Researcher: Which surface of the target does this binder cover? The target is bacterial FabZ, the 3-hydroxyacyl-[acyl-carrier-protein] dehydratase, and the design is a 74-residue minibinder.

Target sequence: MFDINEIKNINKHRYPFLLLDRVLEYEEGKRAKGLKNVTINEAFFNGHFPEQPILPGVLIIESMAQLASILTKDMGNVLGFLSSIYNARFLKPVVPGDQLIIEVEIYQRVKNLYRIKAKAEVSEKKVAAANLGFIILNVNEIKGKMNE

Starting binder: GFFSFSDALKNDEGFRFYFSLYKALVKSGDKEIARELRKDYRSFLKNAKENFADFPHLIAFAKKSLSFLDDYLN

Backbone model:
Amino acid sequence: MFDINEIKNINKHRYPFLLLDRVLEYEEGKRAKGLKNVTINEAFFNGHFPEQPILPGVLIIESMAQLASILTKDMGNVLGFLSSIYNARFLKPVVPGDQLIIEVEIYQRVKNLYRIKAKAEVSEKKVAAANLGFIILNVNEIKGKMNE
Amino acid sequence: GFFSFSDALKNDEGFRFYFSLYKALVKSGDKEIARELRKDYRSFLKNAKENFADFPHLIAFAKKSLSFLDDYLN
């Protein structure tokens, strides 16, 4: 289990874009389970929707991606790049007061492209699922490409 | 560290940066990765309007990615 301080040591995301509160389960190079509390105080509810706050689907995907990036913890000095999303399904609205329980699992690897299955539940009912593609790169490779 | 879609795709400047980085990463890698990403974005676009109508930058990114990948691979 990782608390918020341990997550911040692994991931660079910060307020207001840190969308993962805890890691509940972690299997190195395979899977993780995480928690995101959905609260009324989050700024994006001002725009989505002022009269009826609903967590945007893209932010559910972002929470899944941030949990997936935890799987790079033991890969050395690397960066993950969310390169694709597919098979996304949003089955139930997620509202303030909900706790998202998110699970991610690496199910395929093609060179440095990692394919991940993700799902999210609230009160043991599936609310969303998606597949994610991550390109994993050494930090020095990213610096070289930015100079082109 | 980690680059995500949600904030990078909120405006034109973030979109251009993220897409430029995406293209650089694809060009530097094995073409097999580009073929996999083309499959992924073809699948994404089948139901993108249903799932992501409120996030048109994500749909636009997927369309531009497919155009780039088709040109790069063909």
């Amino acid at each position: 289990m990782f608390d918020i301080n341990e997550i911040k040591n692994i991931n660079k995301h910060r307020y207001p874009f840190l969308l993962l509160d805890r890691v509940l389960e972690y299997e190195e190079g395979k899977r993780a389970k995480g928690l995101k509390n959905v609260t009324i105080n989050e700024a994006f509810f001002n725009g989505h929707f002022p009269e009826q706050p609903i967590l945007p689907g893209v932010l559910i995907i972002e929470s899944m991606a941030q949990l997936a990036s935890i799987l790079t913890k033991d890969m050395g000095n690397v960066l993950g790049f969310l390169s694709s999303i597919y098979n996304a399904r949003f089955l139930k609205p997620v509202v303030p007061g909900d706790q998202l329980i998110i699970e991610v699992e690496i199910y395929q690897r093609v060179k440095n492209l990692y394919r991940i299955k993700a799902k999210a539940e609230v009160s043991e009912k599936k609310v969303a699922a998606a597949n994610l593609g991550f390109i994993i790169l050494n930090v020095n490779e990213i610096k070289g490409k930015m100079n082109e | 560290g980690f680059f995500s879609f949600s904030d990078a795709l909120k405006n034109d400047e973030g979109f251009r940066f993220y897409f430029s980085l995406y293209k650089a990463l694809v060009k530097s890698g094995d073409k097999e990765i580009a073929r996999e990403l083309r499959k992924d974005y073809r699948s994404f676009l089948k139901n993108a309007k249903e799932n992501f109508a409120d996030f048109p930058h994500l749909i636009a990114f997927a369309k531009k990615s497919l155009s780039f990948l088709d040109d790069y691979l063909n």

Modeller: It covers a strand running from target Gly80 to Tyr86, and the surfaces on either side. The binder's opening residues pair with that strand and reach target Glu62, while its helices lie over target Phe81 and Ile85 and extend to Lys111 and Arg115. Every structure and binding effect here is computed, not measured.

Researcher: If Ser4 to Thr and Gly29 to Val go into the binder, is the complex more or less stable?

Modeller: More stable, by prediction. Thr4 keeps serine's hydrogen bond to target Glu62, adds one to His13 and rests against Ala65 and Phe134. Val29 reaches target Asn112 and Leu137, where glycine has no lasting contact. Either could help by burying more nonpolar surface. Both enter the parent sequence, the best design so far, on which the next variant is built and judged.

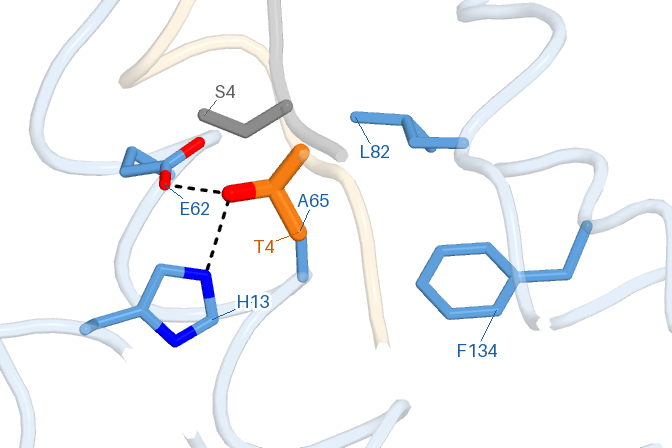
Binder Ser4 to Thr, with the old side chain gray, the new one orange, and target residues including His13, Glu62 and Ala65 blue. Throughout, dashed lines are the polar contacts of just the one model drawn; only those that persist from model to model count as bonds in the text.

Researcher: I'm tempted to drop Phe3 to Ala with Ser43 to Asp. Would I miss a better binder?

Modeller: No, predicted binding declines. Phe3 lies against target Leu79 and Phe81 within the paired strand. In the variant the binder shifts, Ala3 sits by target Phe17 and Glu62, and binder Gly1 loses its backbone pairing. Asp43 gains a hydrogen bond to the backbone of target Asn87. The ring may hold the strand in place, though neither substitution is isolated.

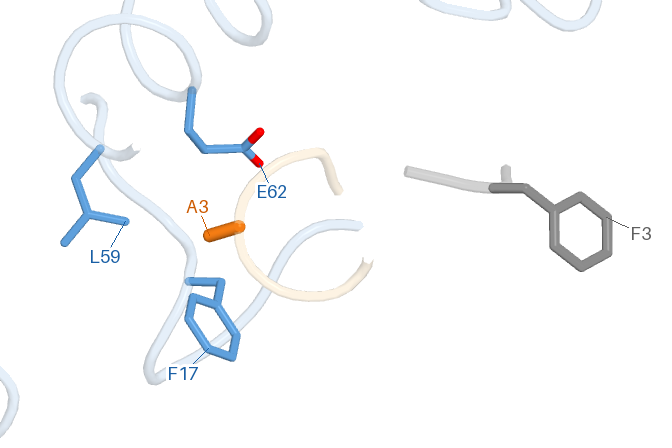
Binder Phe3 to Ala near target Phe17, Leu59 and Glu62, with the old binder overlaid on the new pose.

Researcher: Does Tyr22 to Phe with Leu25 to Gln make the association less stable?

Modeller: Yes, far less stable in the model. Both original residues touch target Phe81. With the binder displaced, Phe22 has no steady partner and Gln25 lies against target Ile135. Losing hydrophobic cover over target Phe81 is a plausible cause.

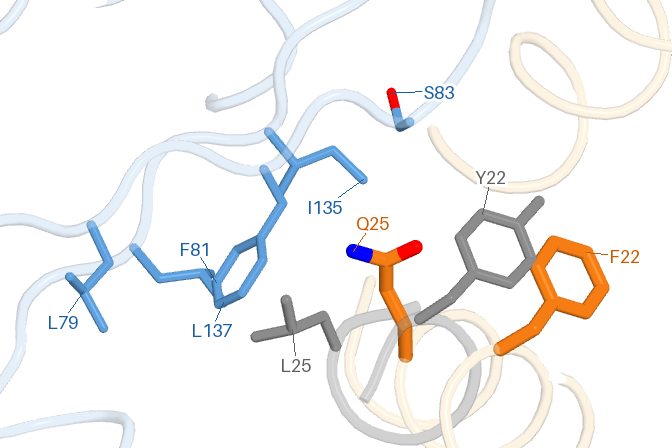
Binder Tyr22 to Phe and Leu25 to Gln beside target Leu79, Phe81, Ser83 and Ile135.

Researcher: Would Asp40 to Gln with Phe52 to Leu leave the complex more or less stable?

Modeller: Much less stable, as computed. Gln40 still hydrogen-bonds to target Ser84 but, being neutral, loses the salt bridge with Arg115. Leu52 gives up phenylalanine's contacts with target Ala88 and Phe90. Either loss could matter.

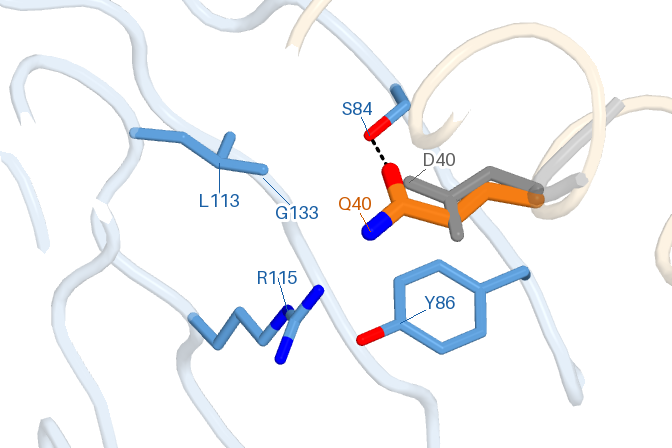
Binder Asp40 to Gln near target Ser84, Tyr86 and Arg115.

Researcher: Would skipping Ser6 to Tyr with Asn47 to Thr mean missing a better binder?

Modeller: Yes, keep it; it is predicted to bind better. Tyr6 gives up serine's side-chain hydrogen bond to target Glu62 but extends beyond Phe17 to Val58 and Leu59, a nonpolar patch suited to a ring. Unlike the unengaged Asn47, Thr47 meets target Ile85 and Tyr86 and hydrogen-bonds to the Asn87 backbone. Both join the parent sequence, their separate contributions unknown.

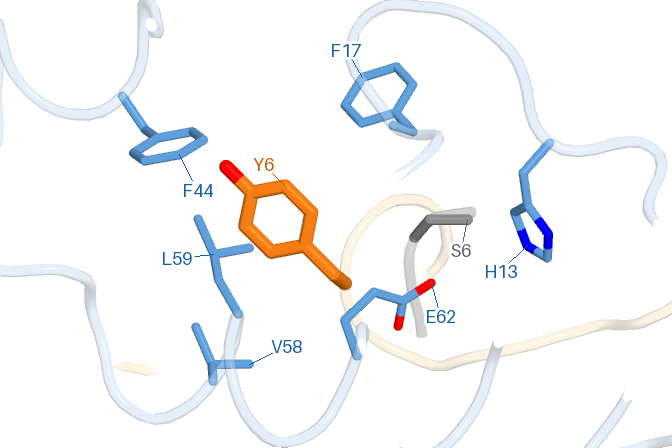
Binder Ser6 to Tyr among target Phe17, Val58, Leu59 and Glu62.

Researcher: Does Ala24 to Gln with Phe44 to Tyr weaken the association?

Modeller: Yes, the modelled association is weaker. Position 24 trades contact with target Lys145 for a glancing one with Met146. Tyr44 sits on target Ser84 and Ile85 just as phenylalanine does. Its hydroxyl may be costly to bury, but the contacts offer no clear explanation.

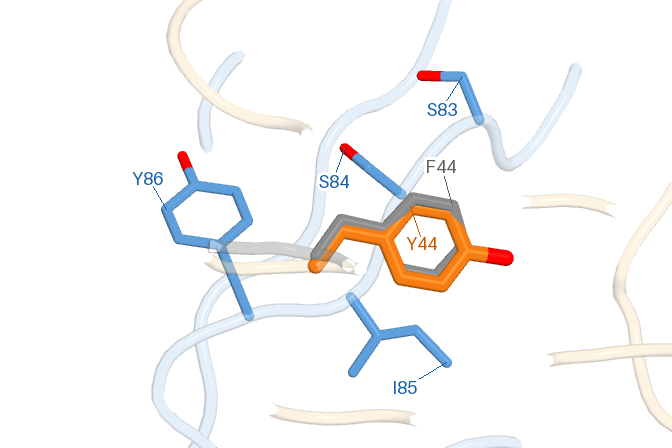
Binder Phe44 to Tyr beside target Ser83 through Tyr86.

Researcher: With Glu32 to Trp and Leu58 to Phe, does the complex gain or lose stability?

Modeller: It is predicted to lose a great deal. Trp32 stays on target Val110 but cannot replace glutamate's salt bridge with Lys111. Phe58 presses against target Val58 and Ile85, where leucine only grazes Ile85, while binder Phe5 loses some strand contacts. Lost charge pairing or crowding could be responsible.

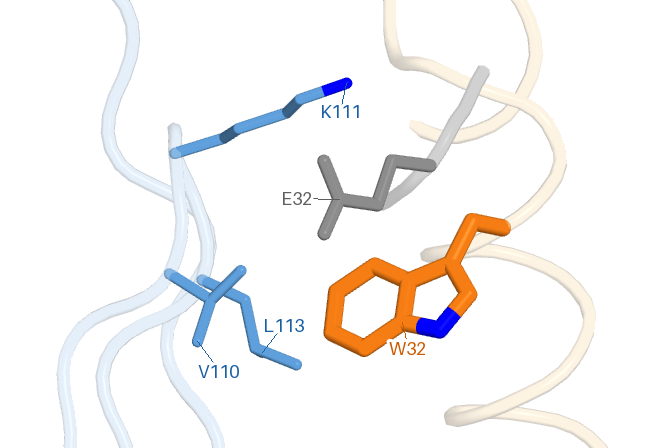
Binder Glu32 to Trp near target Val110, Lys111 and Leu113.

Researcher: If I leave out Ser28 to Gln, am I passing over a better binder?

Modeller: No, expected binding is about the same. Serine touches target Lys145; glutamine also reaches Ile142 and hydrogen-bonds to the Glu141 backbone. These extra contacts near the target's end seem to add little, and Ser28 stays.

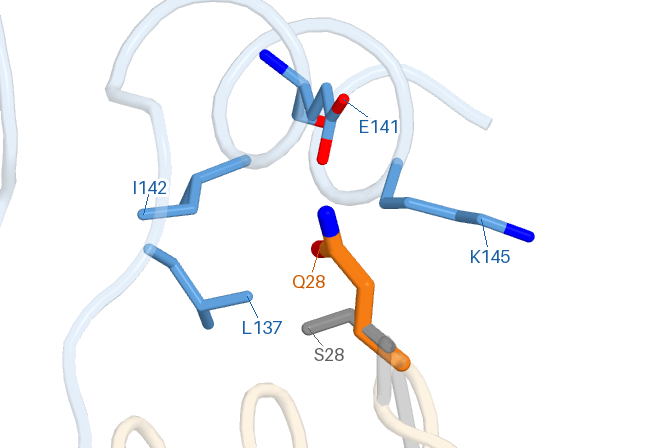
Binder Ser28 to Gln beside target Glu141, Ile142 and Lys145.

Researcher: Does Tyr41 to Asn destabilize the association?

Modeller: No, the predicted association becomes more stable. Tyrosine lies on target Ser83 and Ser84 and hydrogen-bonds to the Ser83 backbone, whereas asparagine hardly reaches them. Binder Leu25 and Leu37 both gain contact with target Ile135, so removing the ring may let the helices settle differently. Other contacts disappear, leaving that explanation tentative. Asn41 enters the parent sequence.

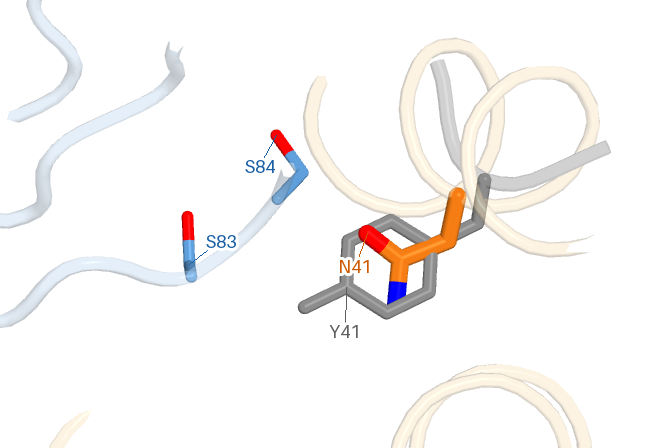
Binder Tyr41 to Asn next to target Ser83 and Ser84.

Researcher: If Phe2 to Met goes in, is the complex more or less stable?

Modeller: About equally stable in the model. Methionine touches the same target residues, Ser69, Thr72, Gly80 and Phe134, suggesting that a flexible hydrophobic chain can stand in for the ring. The parent sequence keeps Phe2.

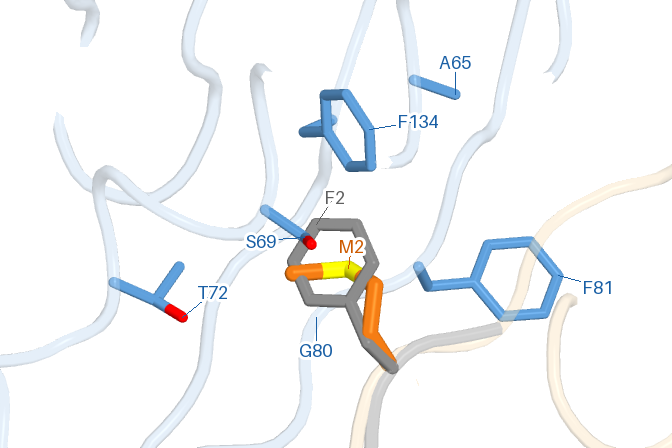
Binder Phe2 to Met among target Ser69, Thr72, Gly80 and Phe134.

Researcher: Would dropping Tyr18 to Gly with Leu21 to Trp cost me a better binder?

Modeller: No, drop it; computed binding falls sharply. Tyr18 covers target Phe81 and hydrogen-bonds to the Leu82 backbone, and glycine retains almost none of that. Glycine also tends to destabilize helices. Trp21 keeps leucine's contact with target Phe81 and adds Leu79, Ile142 and Met146, yet that wider reach does not rescue the pair.

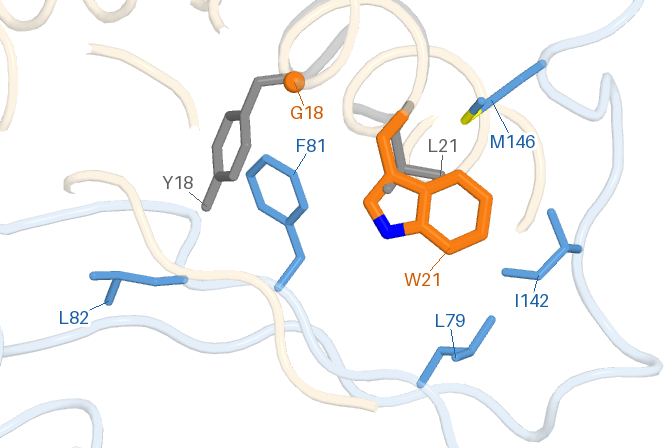
Binder Tyr18 to Gly and Leu21 to Trp around target Leu79, Phe81, Leu82 and Ile142.

Researcher: Does Phe44 to Leu with Phe52 to Leu make the association less stable?

Modeller: Yes, the predicted loss is large. Leu44 retains target Ser84 and Ile85 but loses Ser83, and Leu52 exchanges target Ile61 for Ile85. Smaller side chains may fill this surface less well. Both variants containing Leu52 fare badly, which casts suspicion on it without isolating it.

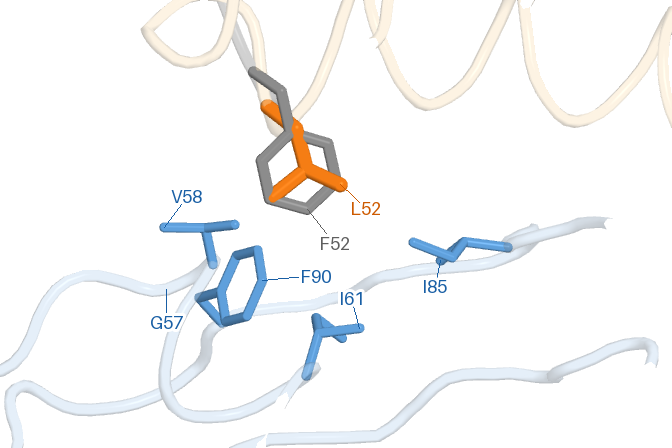
Binder Phe52 to Leu among target Val58, Ile61, Ile85 and Phe90.

Researcher: Would Lys10 to Arg with Phe44 to Met raise or lower the complex's stability?

Modeller: Predicted stability is about unchanged. Arg10 rests on target Phe17, which lysine only brushes. Met44 keeps target Ser84 and Ile85 and loses Ser83, as leucine does, so that loss alone is unlikely to explain the leucine variant. Neither substitution is carried forward.

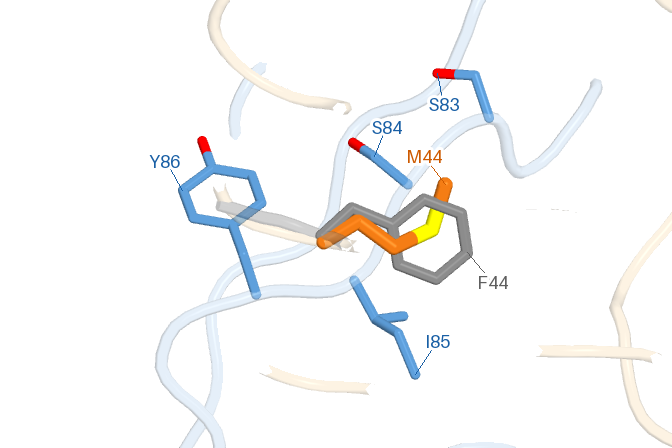
Binder Phe44 to Met beside target Ser83 through Tyr86.

Researcher: Suppose I set aside Phe44 to Asp. Do I miss a better binder?

Modeller: No, predicted binding is far worse. The variant has no reliable modelled placement, so its contacts are unknown. Phenylalanine covers target Ser83, Ser84 and Ile85, and a short, charged group would probably lose that packing and be costly to shield from water.

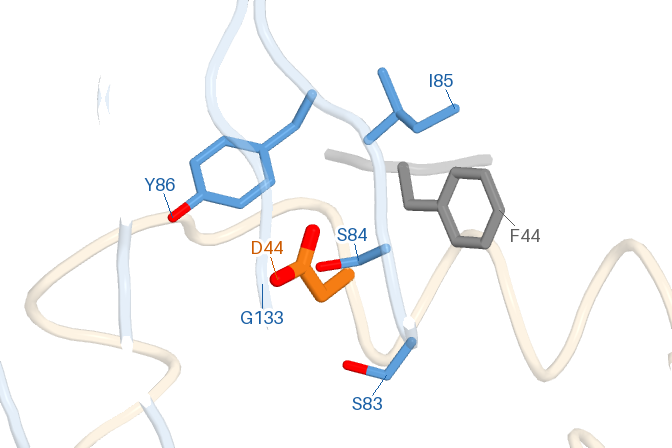
Binder Phe44 to Asp, overlaid on the parent's pose, near target Ser83 through Tyr86.

Researcher: Does Ile33 to Met loosen the association?

Modeller: No, computed stability is about the same. Isoleucine touches target Val110 and Lys111; methionine touches Lys111, Asn112, Leu113 and Ile135. Binder Val29 meanwhile loses target Asn112, so gains and losses may cancel. Ile33 stays.

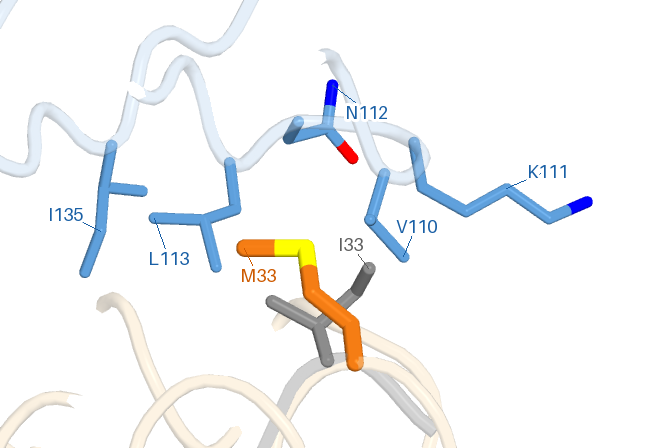
Binder Ile33 to Met near target Val110 through Leu113 and Ile135.

Researcher: With Thr4 to Met and Ile33 to Asp, is the complex more or less stable?

Modeller: About equally stable, by prediction. Met4 touches target His13 but loses threonine's hydrogen bonds to His13 and Glu62, and binder Phe3 loses part of its strand pairing. Asp33 leaves target Val110 and hydrogen-bonds to the backbone of Lys111, Asn112 and Leu113. One change may offset the other, and neither is kept.

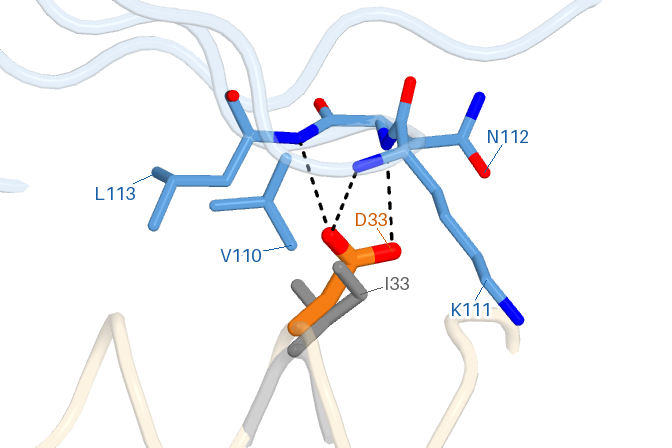
Binder Ile33 to Asp beside target Val110 through Leu113.

Researcher: Which design comes out best overall?

Modeller: The one carrying Ser4 to Thr, Ser6 to Tyr, Gly29 to Val, Tyr41 to Asn and Asn47 to Thr. It is predicted to bind far better than the start, with a confidently modelled interface.

Final binder: GFFTFYDALKNDEGFRFYFSLYKALVKSVDKEIARELRKDNRSFLKTAKENFADFPHLIAFAKKSLSFLDDYLN

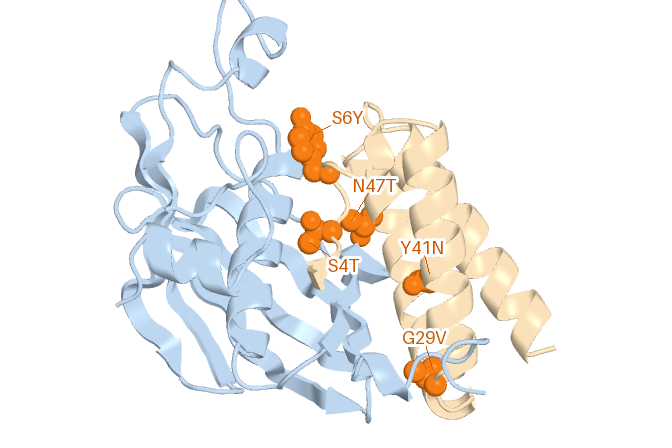
The final complex, with the target pale blue, the binder pale orange and side chains that differ from the start as orange spheres.

Researcher: What does this target want from a binder?

Modeller: The predictions favor a short strand paired with target Gly80 and Leu82, surrounded by hydrophobic packing. Binder Phe3, Tyr18, Leu21, Tyr22 and Leu25 cover target Phe81, binder Phe44 covers target Ile85, and binder Phe52 meets target Val58, Ile61 and Phe90. Acidic binder residues at 32 and 40 complement target Lys111 and Arg115.

In the binder, they also favor threonines that both pack and hydrogen-bond at 4 and 47, an aromatic at 6 and valine at 29, although that evidence comes from paired substitutions. Asparagine in place of tyrosine at 41 helps on its own, and methionine is tolerated at 2 and 33.

The clearest thing to avoid is aspartate at binder position 44. The paired variants also argue against shrinking the rings at 3, 18 and 52, making 25 polar, or removing those salt bridges. Extra contacts alone do not ensure better predicted binding.